Our starting design was a minibinder of 63 residues, and it had no settled place on its target, the bacterial hydrogenase maturation factor HypA. We therefore began without any contacts we could trust. Every structure here was a computer model, and every effect on binding was predicted from those models rather than measured.

Target sequence: MHEGSIARNIIDYVQKVAEENHINTVKKIVVKLGKLHAVVPDALLFFFDIMKKEEKIVEDAVLHLEEEEIVVRCKKCRNEFSVDDRYFVCPACGSPDTEIIKGGDILIVSVEGE

Starting binder sequence: QILEIKKDKDYIYIFLFNDKYKQNVWKVIDKKGNFAALISEDGKILEPNGKPKSLPFFLKKKI

Computed backbone of the complex, before any changes:
């Protein structure tokens, strides 16, 4: 996913939330950034800072990013472990049959405004 | 059954399934134990009508 597209999606959704709840000014947005997406945080912040100036509701908003490590669970032995890349086998039993339980998503986790 | 709890200095936020709305919601309770709001996973205030003042919205919006 391109960082500019992610910034657009954040702004569009936050504006929707603000409008639905009669928030006139968004002050803070927190996004949990899963490392599996390999998004460059500085690039995302750069696009957000440019794009927010076009929209009065979010023009003063600060975007806070919380990076989330990739955590997988072995489907065979249920061991949970952190990984740095996409190649993982269970360190407990050697099985490659794993599922991602953290770090696979980009989530808007809070919006604050008045 | 409670799925998640968050707190700040003013409120307790309890994420749980709500039978009336047939969805998971954030139930917001002040420190005295009084009901403040129900907020949907996508950020809509379900109760009360209107917004609680000075309240951050906790969300679970995947993008």
């Amino acid at each position: 996913m391109h960082e500019g597209s992610i910034a657009r999606n954040i702004i569009d959704y936050v504006q929707k939330v603000a409008e639905e709840n009669h928030i006139n000014t968004v002050k803070k947005i927190v996004v949990k950034l899963g490392k599996l997406h390999a998004v460059v945080p500085d690039a995302l912040l750069f696009f957000f800072d440019i794009m927010k100036k076009e929209e009065k509701i979010v023009e003063d908003a600060v975007l806070h990013l919380e990076e989330e490590e990739i955590v997988v669970r072995c489907k065979k032995c249920r061991n949970e472990f952190s990984v740095d890349d996409r190649y993982f086998v269970c360190p407990a039993c050697g099985s490659p049959d794993t599922e991602i339980i953290k770090g696979g998503d980009i989530l808007i986790v809070s919006v604050e405004g008045e | 059954q409670i799925l998640e709890i968050k707190k700040d200095k003013d409120y307790i936020y309890i994420f749980l399934f709500n039978d009336k709305y047939k969805q998971n919601v954030w139930k917001v309770i002040d420190k005295k134990g009084n009901f403040a709001a129900l907020i949907s996973e996508d950020g809509k205030i379900l109760e009360p009508n209107g917004k609680p003042k000075s309240l951050p919205f906790f969300l679970k919006k995947k993008i």

Each step made replacements in the binder and compared the result with the running best, initially the starting design.

## Step 1: positions 44, 58 and 63

We began with glutamine in place of Lys44, tryptophan in place of Phe58 and leucine in place of Ile63. Phe58 lay in the binder's sixth strand and the others in loops, all without established partners. The predicted effect was negative. The variant's position also remained uncertain, leaving no contacts to explain the result.

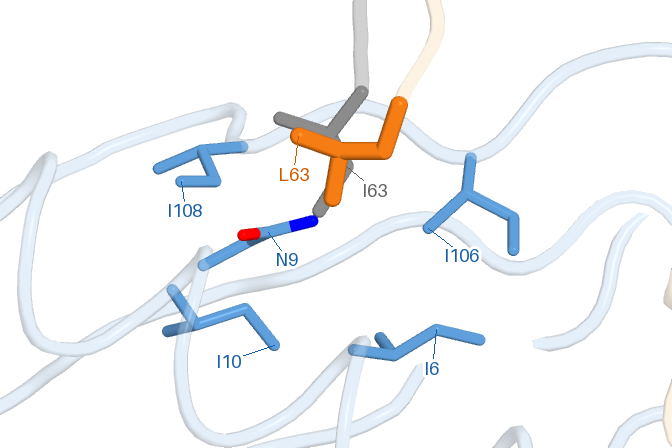
Leucine in place of Ile63 near target Asn9, Ile106 and Ile108, with the old side chain gray, the new one orange and target residues blue. In every panel, a dashed line is a polar contact in that particular model; only those that persist from model to model count as bonds in the text.

## Step 2: position 62

Next came methionine in place of Lys62, a loop residue with no assigned contacts. This was predicted to be damaging. It removed a positive charge while keeping a long side chain, but without a reliable placement we could not say why that mattered.

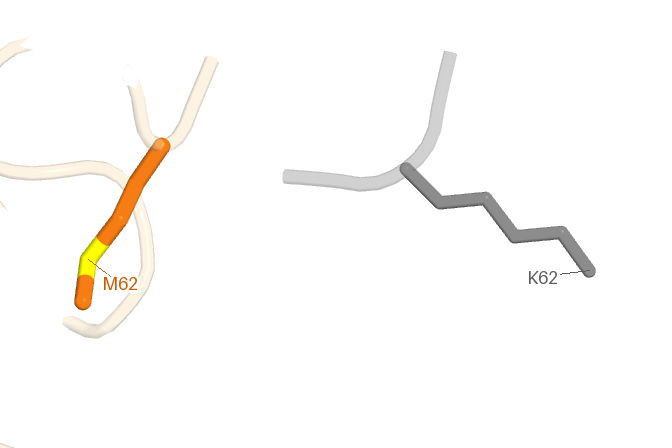
Methionine in place of Lys62, with the old binder laid onto the new pose and no target residue near enough to draw.

## Step 3: positions 51 and 59

Two loop residues without known partners became aromatic, with phenylalanine in place of Lys51 and tryptophan in place of Leu59. The variant was a poorer predicted binder. The added hydrophobic surface found no definite site on HypA.

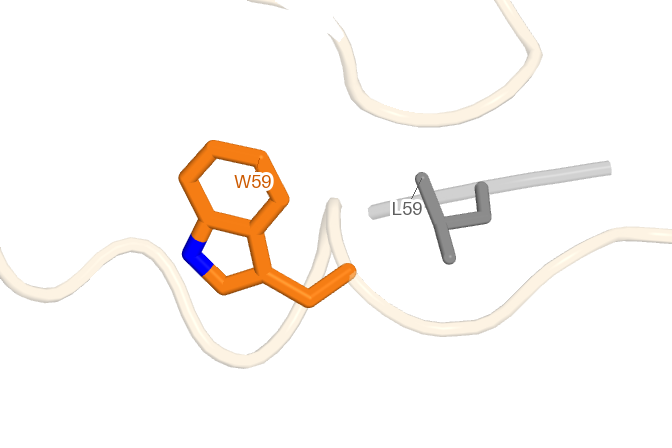
Tryptophan in place of Leu59, with the old binder laid onto the new pose and no target residue within drawing range.

## Step 4: positions 58, 59 and 62

Still working from the unplaced starting design, we had leucine in place of Phe58, glutamine in place of Leu59 and tyrosine in place of Lys62. Again the predicted effect was negative. No dependable interface emerged, and the starting design remained the running best.

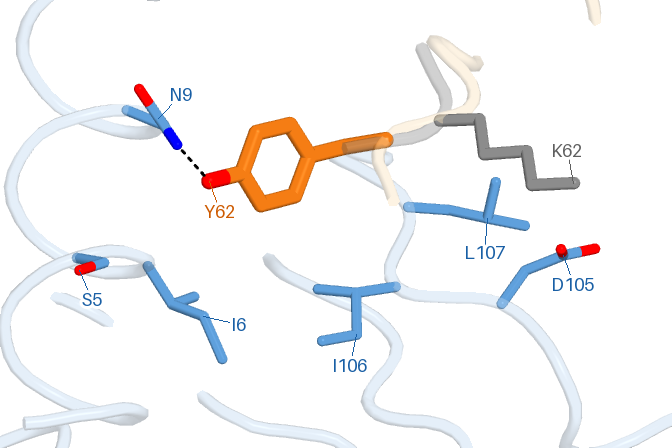
Tyrosine in place of Lys62 near target Asn9, Asp105, Ile106 and Leu107.

## Step 5: position 42

This step put glutamate in place of Asp42, a loop residue with no established contact. The replacement was predicted to be advantageous, and the variant became the running best.

Now we had an interface to read. The backbone of binder Glu42 hydrogen-bonded to Tyr13 on a target helix, while the binder's sixth strand and tail paired with the target strand running through Ile108 and Val111. Glutamate kept the charge and added just one methylene. Perhaps it changed the loop's preferred shape, though a backbone bond alone did not explain the gain.

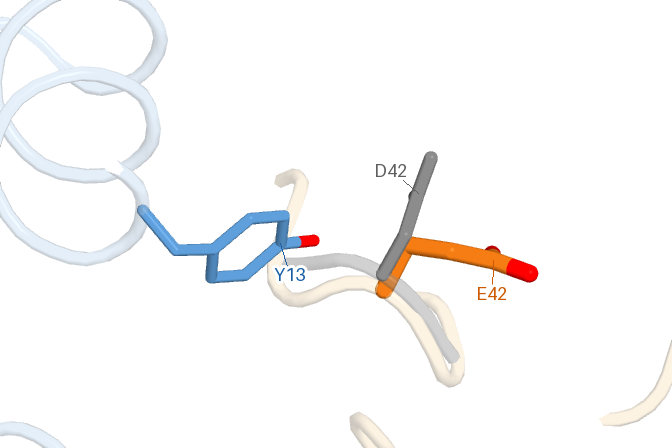
Glutamate in place of Asp42 beside target Tyr13.

## Step 6: positions 42 and 57

We then had aspartate in place of Glu42, the residue bonded to target Tyr13, and tryptophan in place of Phe57. That phenylalanine rested against target Val17, Ile23 and Val111, and shared a backbone hydrogen bond with Val111. The pair was predicted to be severely damaging, and the binder's placement became uncertain again. Undoing the earlier gain probably contributed, and the larger ring may have crowded its hydrophobic site.

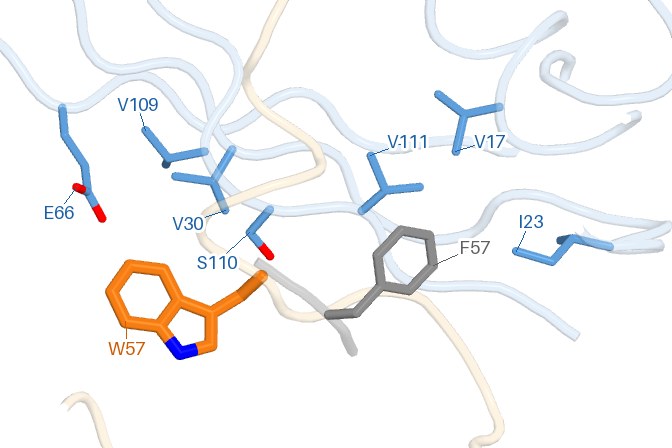
Tryptophan in place of Phe57, laid onto the earlier pose near target Val17, Ile23 and Val111.

## Step 7: positions 59 and 61

Here the tail received tyrosine in place of Leu59 and tryptophan in place of Lys61. Leu59 had touched target Ile108 and Lys61 target Tyr13, while their backbones bonded to target Val109 and Ile108, respectively. The predicted effect was strongly negative, with no reliable docking left. One or both rings may have been too bulky to let the backbones stay paired.

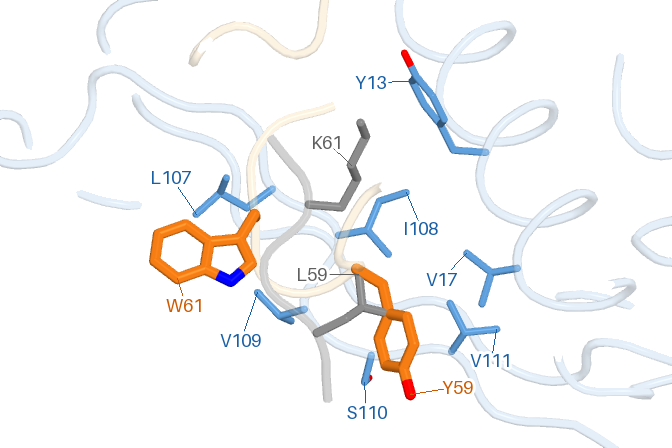
Tyrosine in place of Leu59 and tryptophan in place of Lys61, near target Tyr13, Ile108 and Val109.

## Step 8: positions 43, 44 and 56

This variant had leucine in place of Gly43, glutamine in place of Lys44 and glutamine in place of Pro56. The glycine's backbone had hydrogen-bonded to target Asn21, which the lysine only brushed, and the proline had leaned on target Glu112. It was a much poorer predicted binder, with no clear position on HypA. Glycine permits backbone angles that leucine disfavors, so loop strain was plausible, although the replacements were not separated.

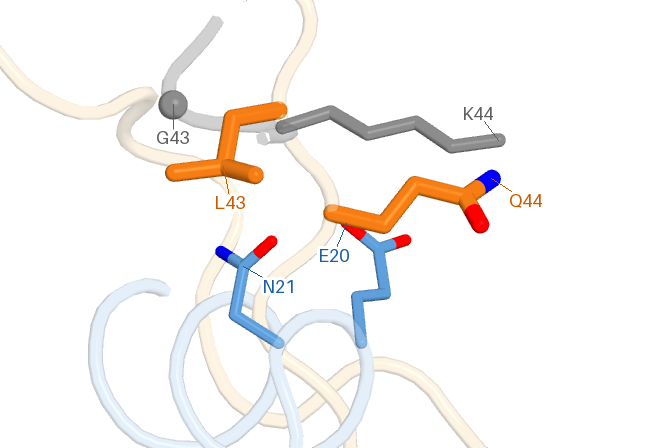
Leucine in place of Gly43 and glutamine in place of Lys44, laid onto the earlier pose near target Glu20 and Asn21.

## Step 9: position 48

Threonine in place of Pro48 changed a residue in the binder's fifth strand that made no consistent target contact. It was predicted to be damaging, and the docking became unreliable. Contacts offered no explanation, but proline's rigidity may have helped shape the binder itself.

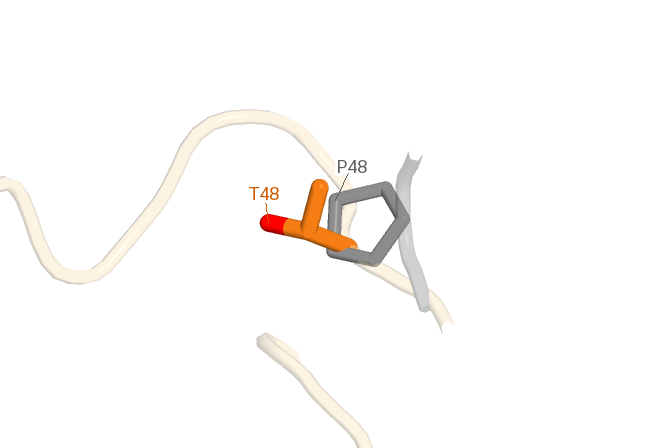
Threonine in place of Pro48, laid onto the earlier pose with no target residue close enough to show.

## Step 10: positions 57 and 62

Tryptophan in place of Phe57 returned, this time with arginine in place of Lys62. Phe57 occupied the site formed by target Val17, Ile23 and Val111, while Lys62 lay against target Leu107 and Asp105, forming a salt bridge with the latter. The predicted effect was sharply negative, and the interface lost its definition. Since arginine kept the charge, suspicion fell on tryptophan's bulk, though neither replacement was tested alone.

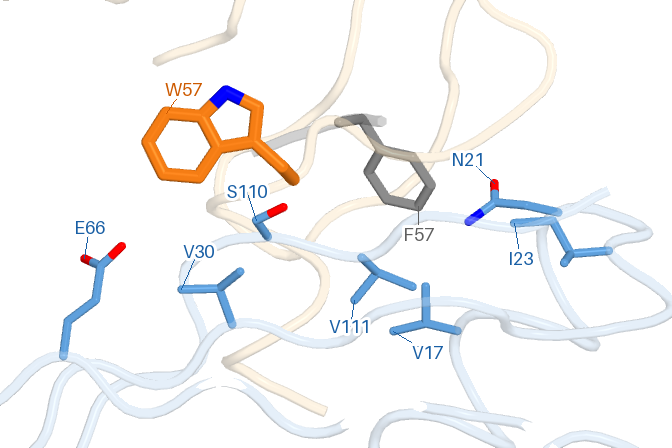
Tryptophan in place of Phe57, laid onto the earlier pose among target Val17, Asn21, Ile23 and Val111.

## Step 11: positions 43, 51 and 59

Next were alanine in place of Gly43, leucine in place of Lys51 and valine in place of Leu59. The old residues had met target Asn21, His22, and Ile108 with Val109, respectively. Together the replacements were predicted to be highly damaging, leaving the binder without a trustworthy placement. Even a methyl group might have strained the glycine loop, or the shorter valine might have reached the target less well.

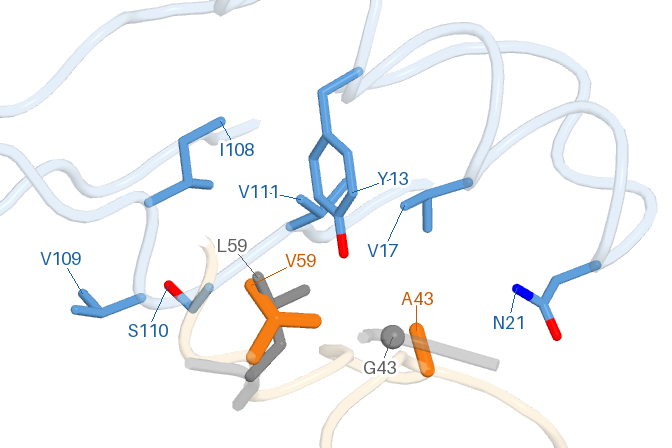
Valine in place of Leu59 and alanine in place of Gly43, near target Asn21, Ile108 and Val109.

## Step 12: positions 42, 43 and 62

We had isoleucine in place of Glu42, threonine in place of Gly43 and histidine in place of Lys62. These positions had supplied backbone bonds to target Tyr13 and Asn21 and the salt bridge to target Asp105. The result was a far poorer predicted binder that did not settle on the target. Beta-branched residues may have restricted the loop, and the shorter, mostly neutral histidine was an unlikely substitute in a salt bridge. The design from step 5 remained the running best.

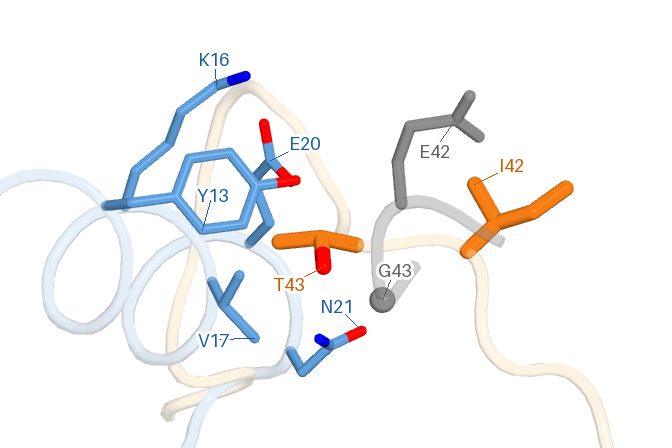
Threonine in place of Gly43 and isoleucine in place of Glu42, laid onto the earlier pose near target Tyr13 and Asn21.

## Step 13: positions 15, 21 and 56

This step combined leucine in place of Phe15, histidine in place of Tyr21 and threonine in place of Pro56. Phe15, in the binder's second strand, and Tyr21, in a loop, had no lasting target contacts, whereas Pro56 rested on target Glu112. The predicted effect was strongly positive, and all three replacements entered the running best.

Binder Leu15 and His21 still had no regular partners, and Thr56 only grazed target Ser110, Val111 and Glu112. Nearby, however, binder Ser54 gained hydrogen bonds to target Glu112 and the backbone of Gly113. Binder Glu42 lost its bond to target Tyr13, and Phe57 lost its packing against target Val111 but kept their backbone bond. Removing proline may have let the strand lie better along the target, although it could not be credited alone.

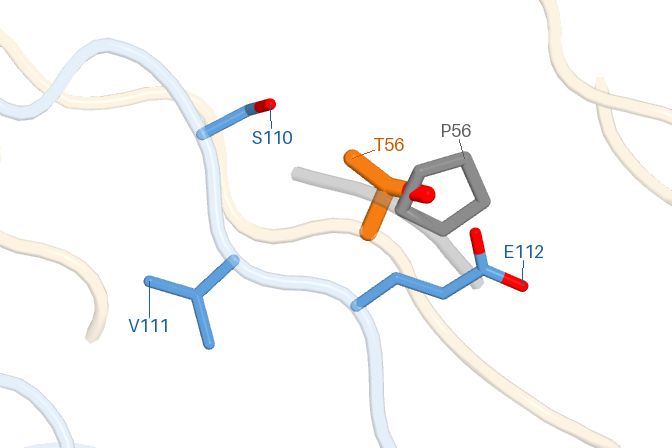
Threonine in place of Pro56 alongside target Ser110, Val111 and Glu112.

## Step 14: position 45

Then came tyrosine in place of Ile45, a loop residue that nestled against target Asn21 and hydrogen-bonded to it through the backbone. This was predicted to be very damaging, and no dependable docking survived. The long aromatic side chain probably did not fit where the compact isoleucine had.

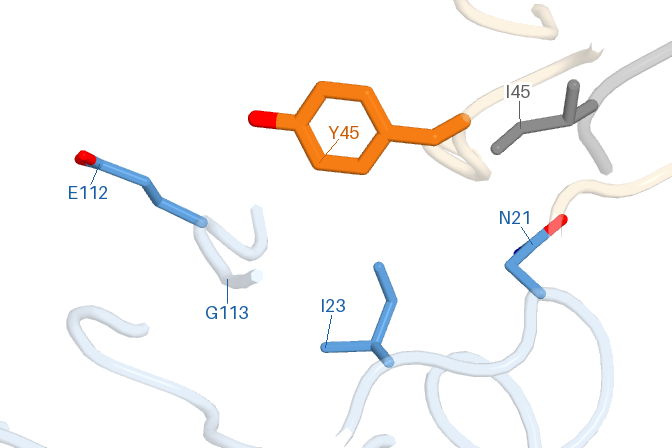
Tyrosine in place of Ile45, laid onto the earlier pose near target Asn21, Ile23 and Glu112.

## Step 15: positions 21 and 56

With binder Leu15 retained, we had tyrosine in place of His21, which lacked a regular partner, and proline in place of Thr56, which skimmed target Ser110 through Glu112. The predicted effect was heavily negative, and the placement became doubtful. Leu15 alone was therefore insufficient for the gain of step 13. His21, Thr56 or both mattered, with Thr56 the likelier given its place in the pairing strand.

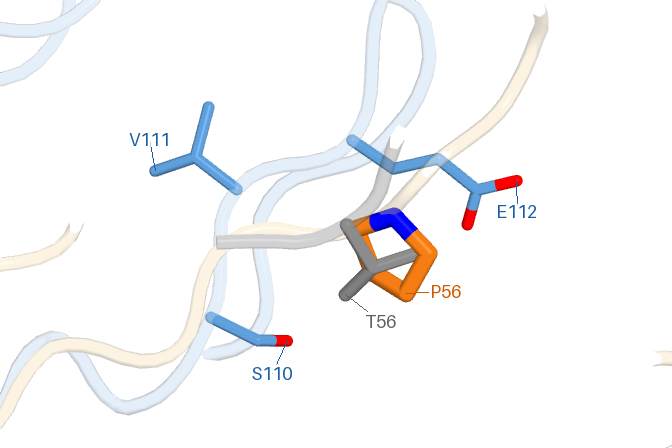
Proline in place of Thr56 beside target Ser110, Val111 and Glu112.

## Step 16: positions 57 and 59

Here we had leucine in place of Phe57 and isoleucine in place of Leu59. Phe57 now lay against target Asn21 and Ile23, and Leu59 against target Ile108. The pair was predicted to be tolerated, with essentially no change, and was not carried forward.

The backbone bonds to target Val111 and Val109 persisted. Binder Leu57 lost the ring's packing, while Ile59 touched target Tyr13 and Val109 as well as Ile108. A loss may have offset a gain, or the backbone pairing may have mattered more than either side chain.

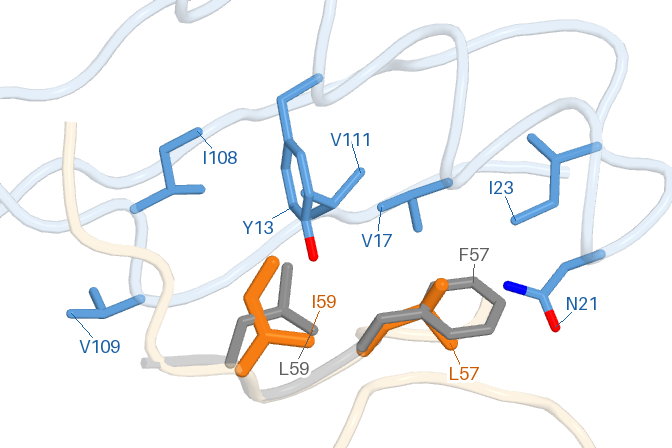
Isoleucine in place of Leu59 and leucine in place of Phe57, near target Tyr13, Ile23, Ile108 and Val109.

## Step 17: positions 8 and 14

This variant carried serine in place of Asp8, in a loop, and glutamine in place of Ile14, in the second strand. Neither old residue had consistently touched HypA. It was a better predicted binder and became the running best. The new residues made no consistent contacts either, so any benefit was presumably indirect, perhaps through the binder's own fold.

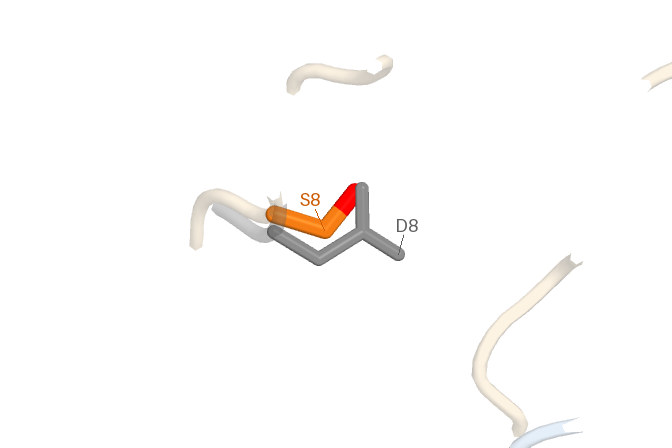
Serine in place of Asp8, with no target residue near enough to appear.

## Step 18: positions 45 and 55

We had valine in place of Ile45, which contacted target Asn21, and tyrosine in place of Leu55, whose backbone bonded to that of target Gly113. The combination was predicted to be strongly damaging and was set aside.

Binder Val45 preserved the contacts with target Asn21, but Tyr55 lost the backbone bond and only skimmed target Val111 through Gly113. Binder Ser54 also lost its bond to target Glu112, although Glu42 regained its bond to target Tyr13. This suggested that tyrosine had loosened that end of the strand pairing, though valine's share was untested.

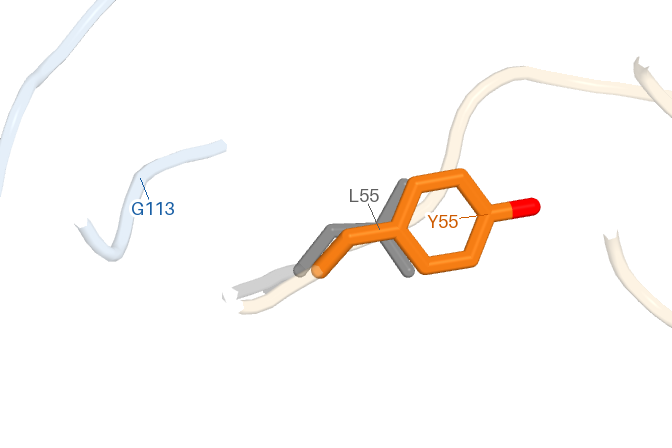
Tyrosine in place of Leu55 near target Gly113.

## The resulting design

The best design overall came from step 17. It carried Ser8, Gln14, Leu15, His21, Glu42 and Thr56, and was a far better predicted binder than the start, with a confidently modelled interface.

Final binder sequence: QILEIKKSKDYIYQLLFNDKHKQNVWKVIDKKGNFAALISEEGKILEPNGKPKSLTFFLKKKI

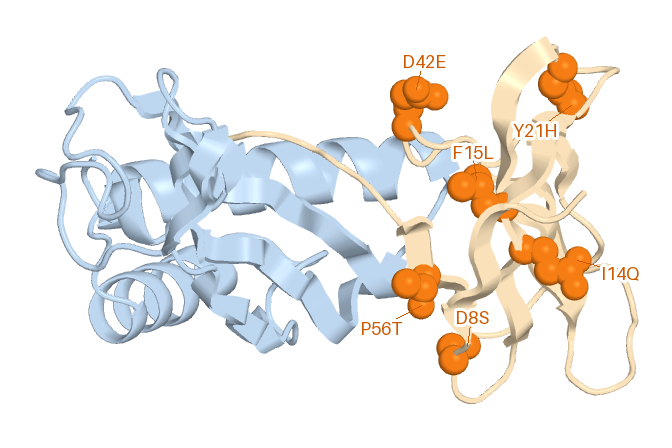
The whole final complex, with the target pale blue, the binder pale orange and side chains that differ from the start as orange spheres.

## What HypA asked of a binder

Above all, the predictions favored a strand laid alongside the target's own. The backbones of binder Leu55, Phe57, Leu59, Lys61 and Ile63 paired with target Gly113, Val111, Val109, Ile108 and Ile106, respectively. At one end, the small hydroxyl-bearing Ser54 bonded to target Glu112 and Gly113. At the other, the positively charged Lys62 met target Asp105.

Along that strand, the models favored moderately sized hydrophobic groups. Binder Phe57 covered target Val17, Asn21 and Ile23, Phe58 lay on target Ser110, and Leu59 and Ile63 met target Ile108. Leucine at 57 with isoleucine at 59 served about equally well. The long side chain of Lys61 rested against target Tyr13 and Ile108. Against the helix, the preferred binder loop had glutamate at 42, with flexible Gly43 and compact Ile45 engaging target Asn21.

The predictions argued against tyrosine at binder position 45 and threonine in place of Pro48. With less certainty, because the replacements came in groups, they also disfavored bigger aromatic residues at 55, 57, 59 and 61, any side chain tried at 43, and proline at 56.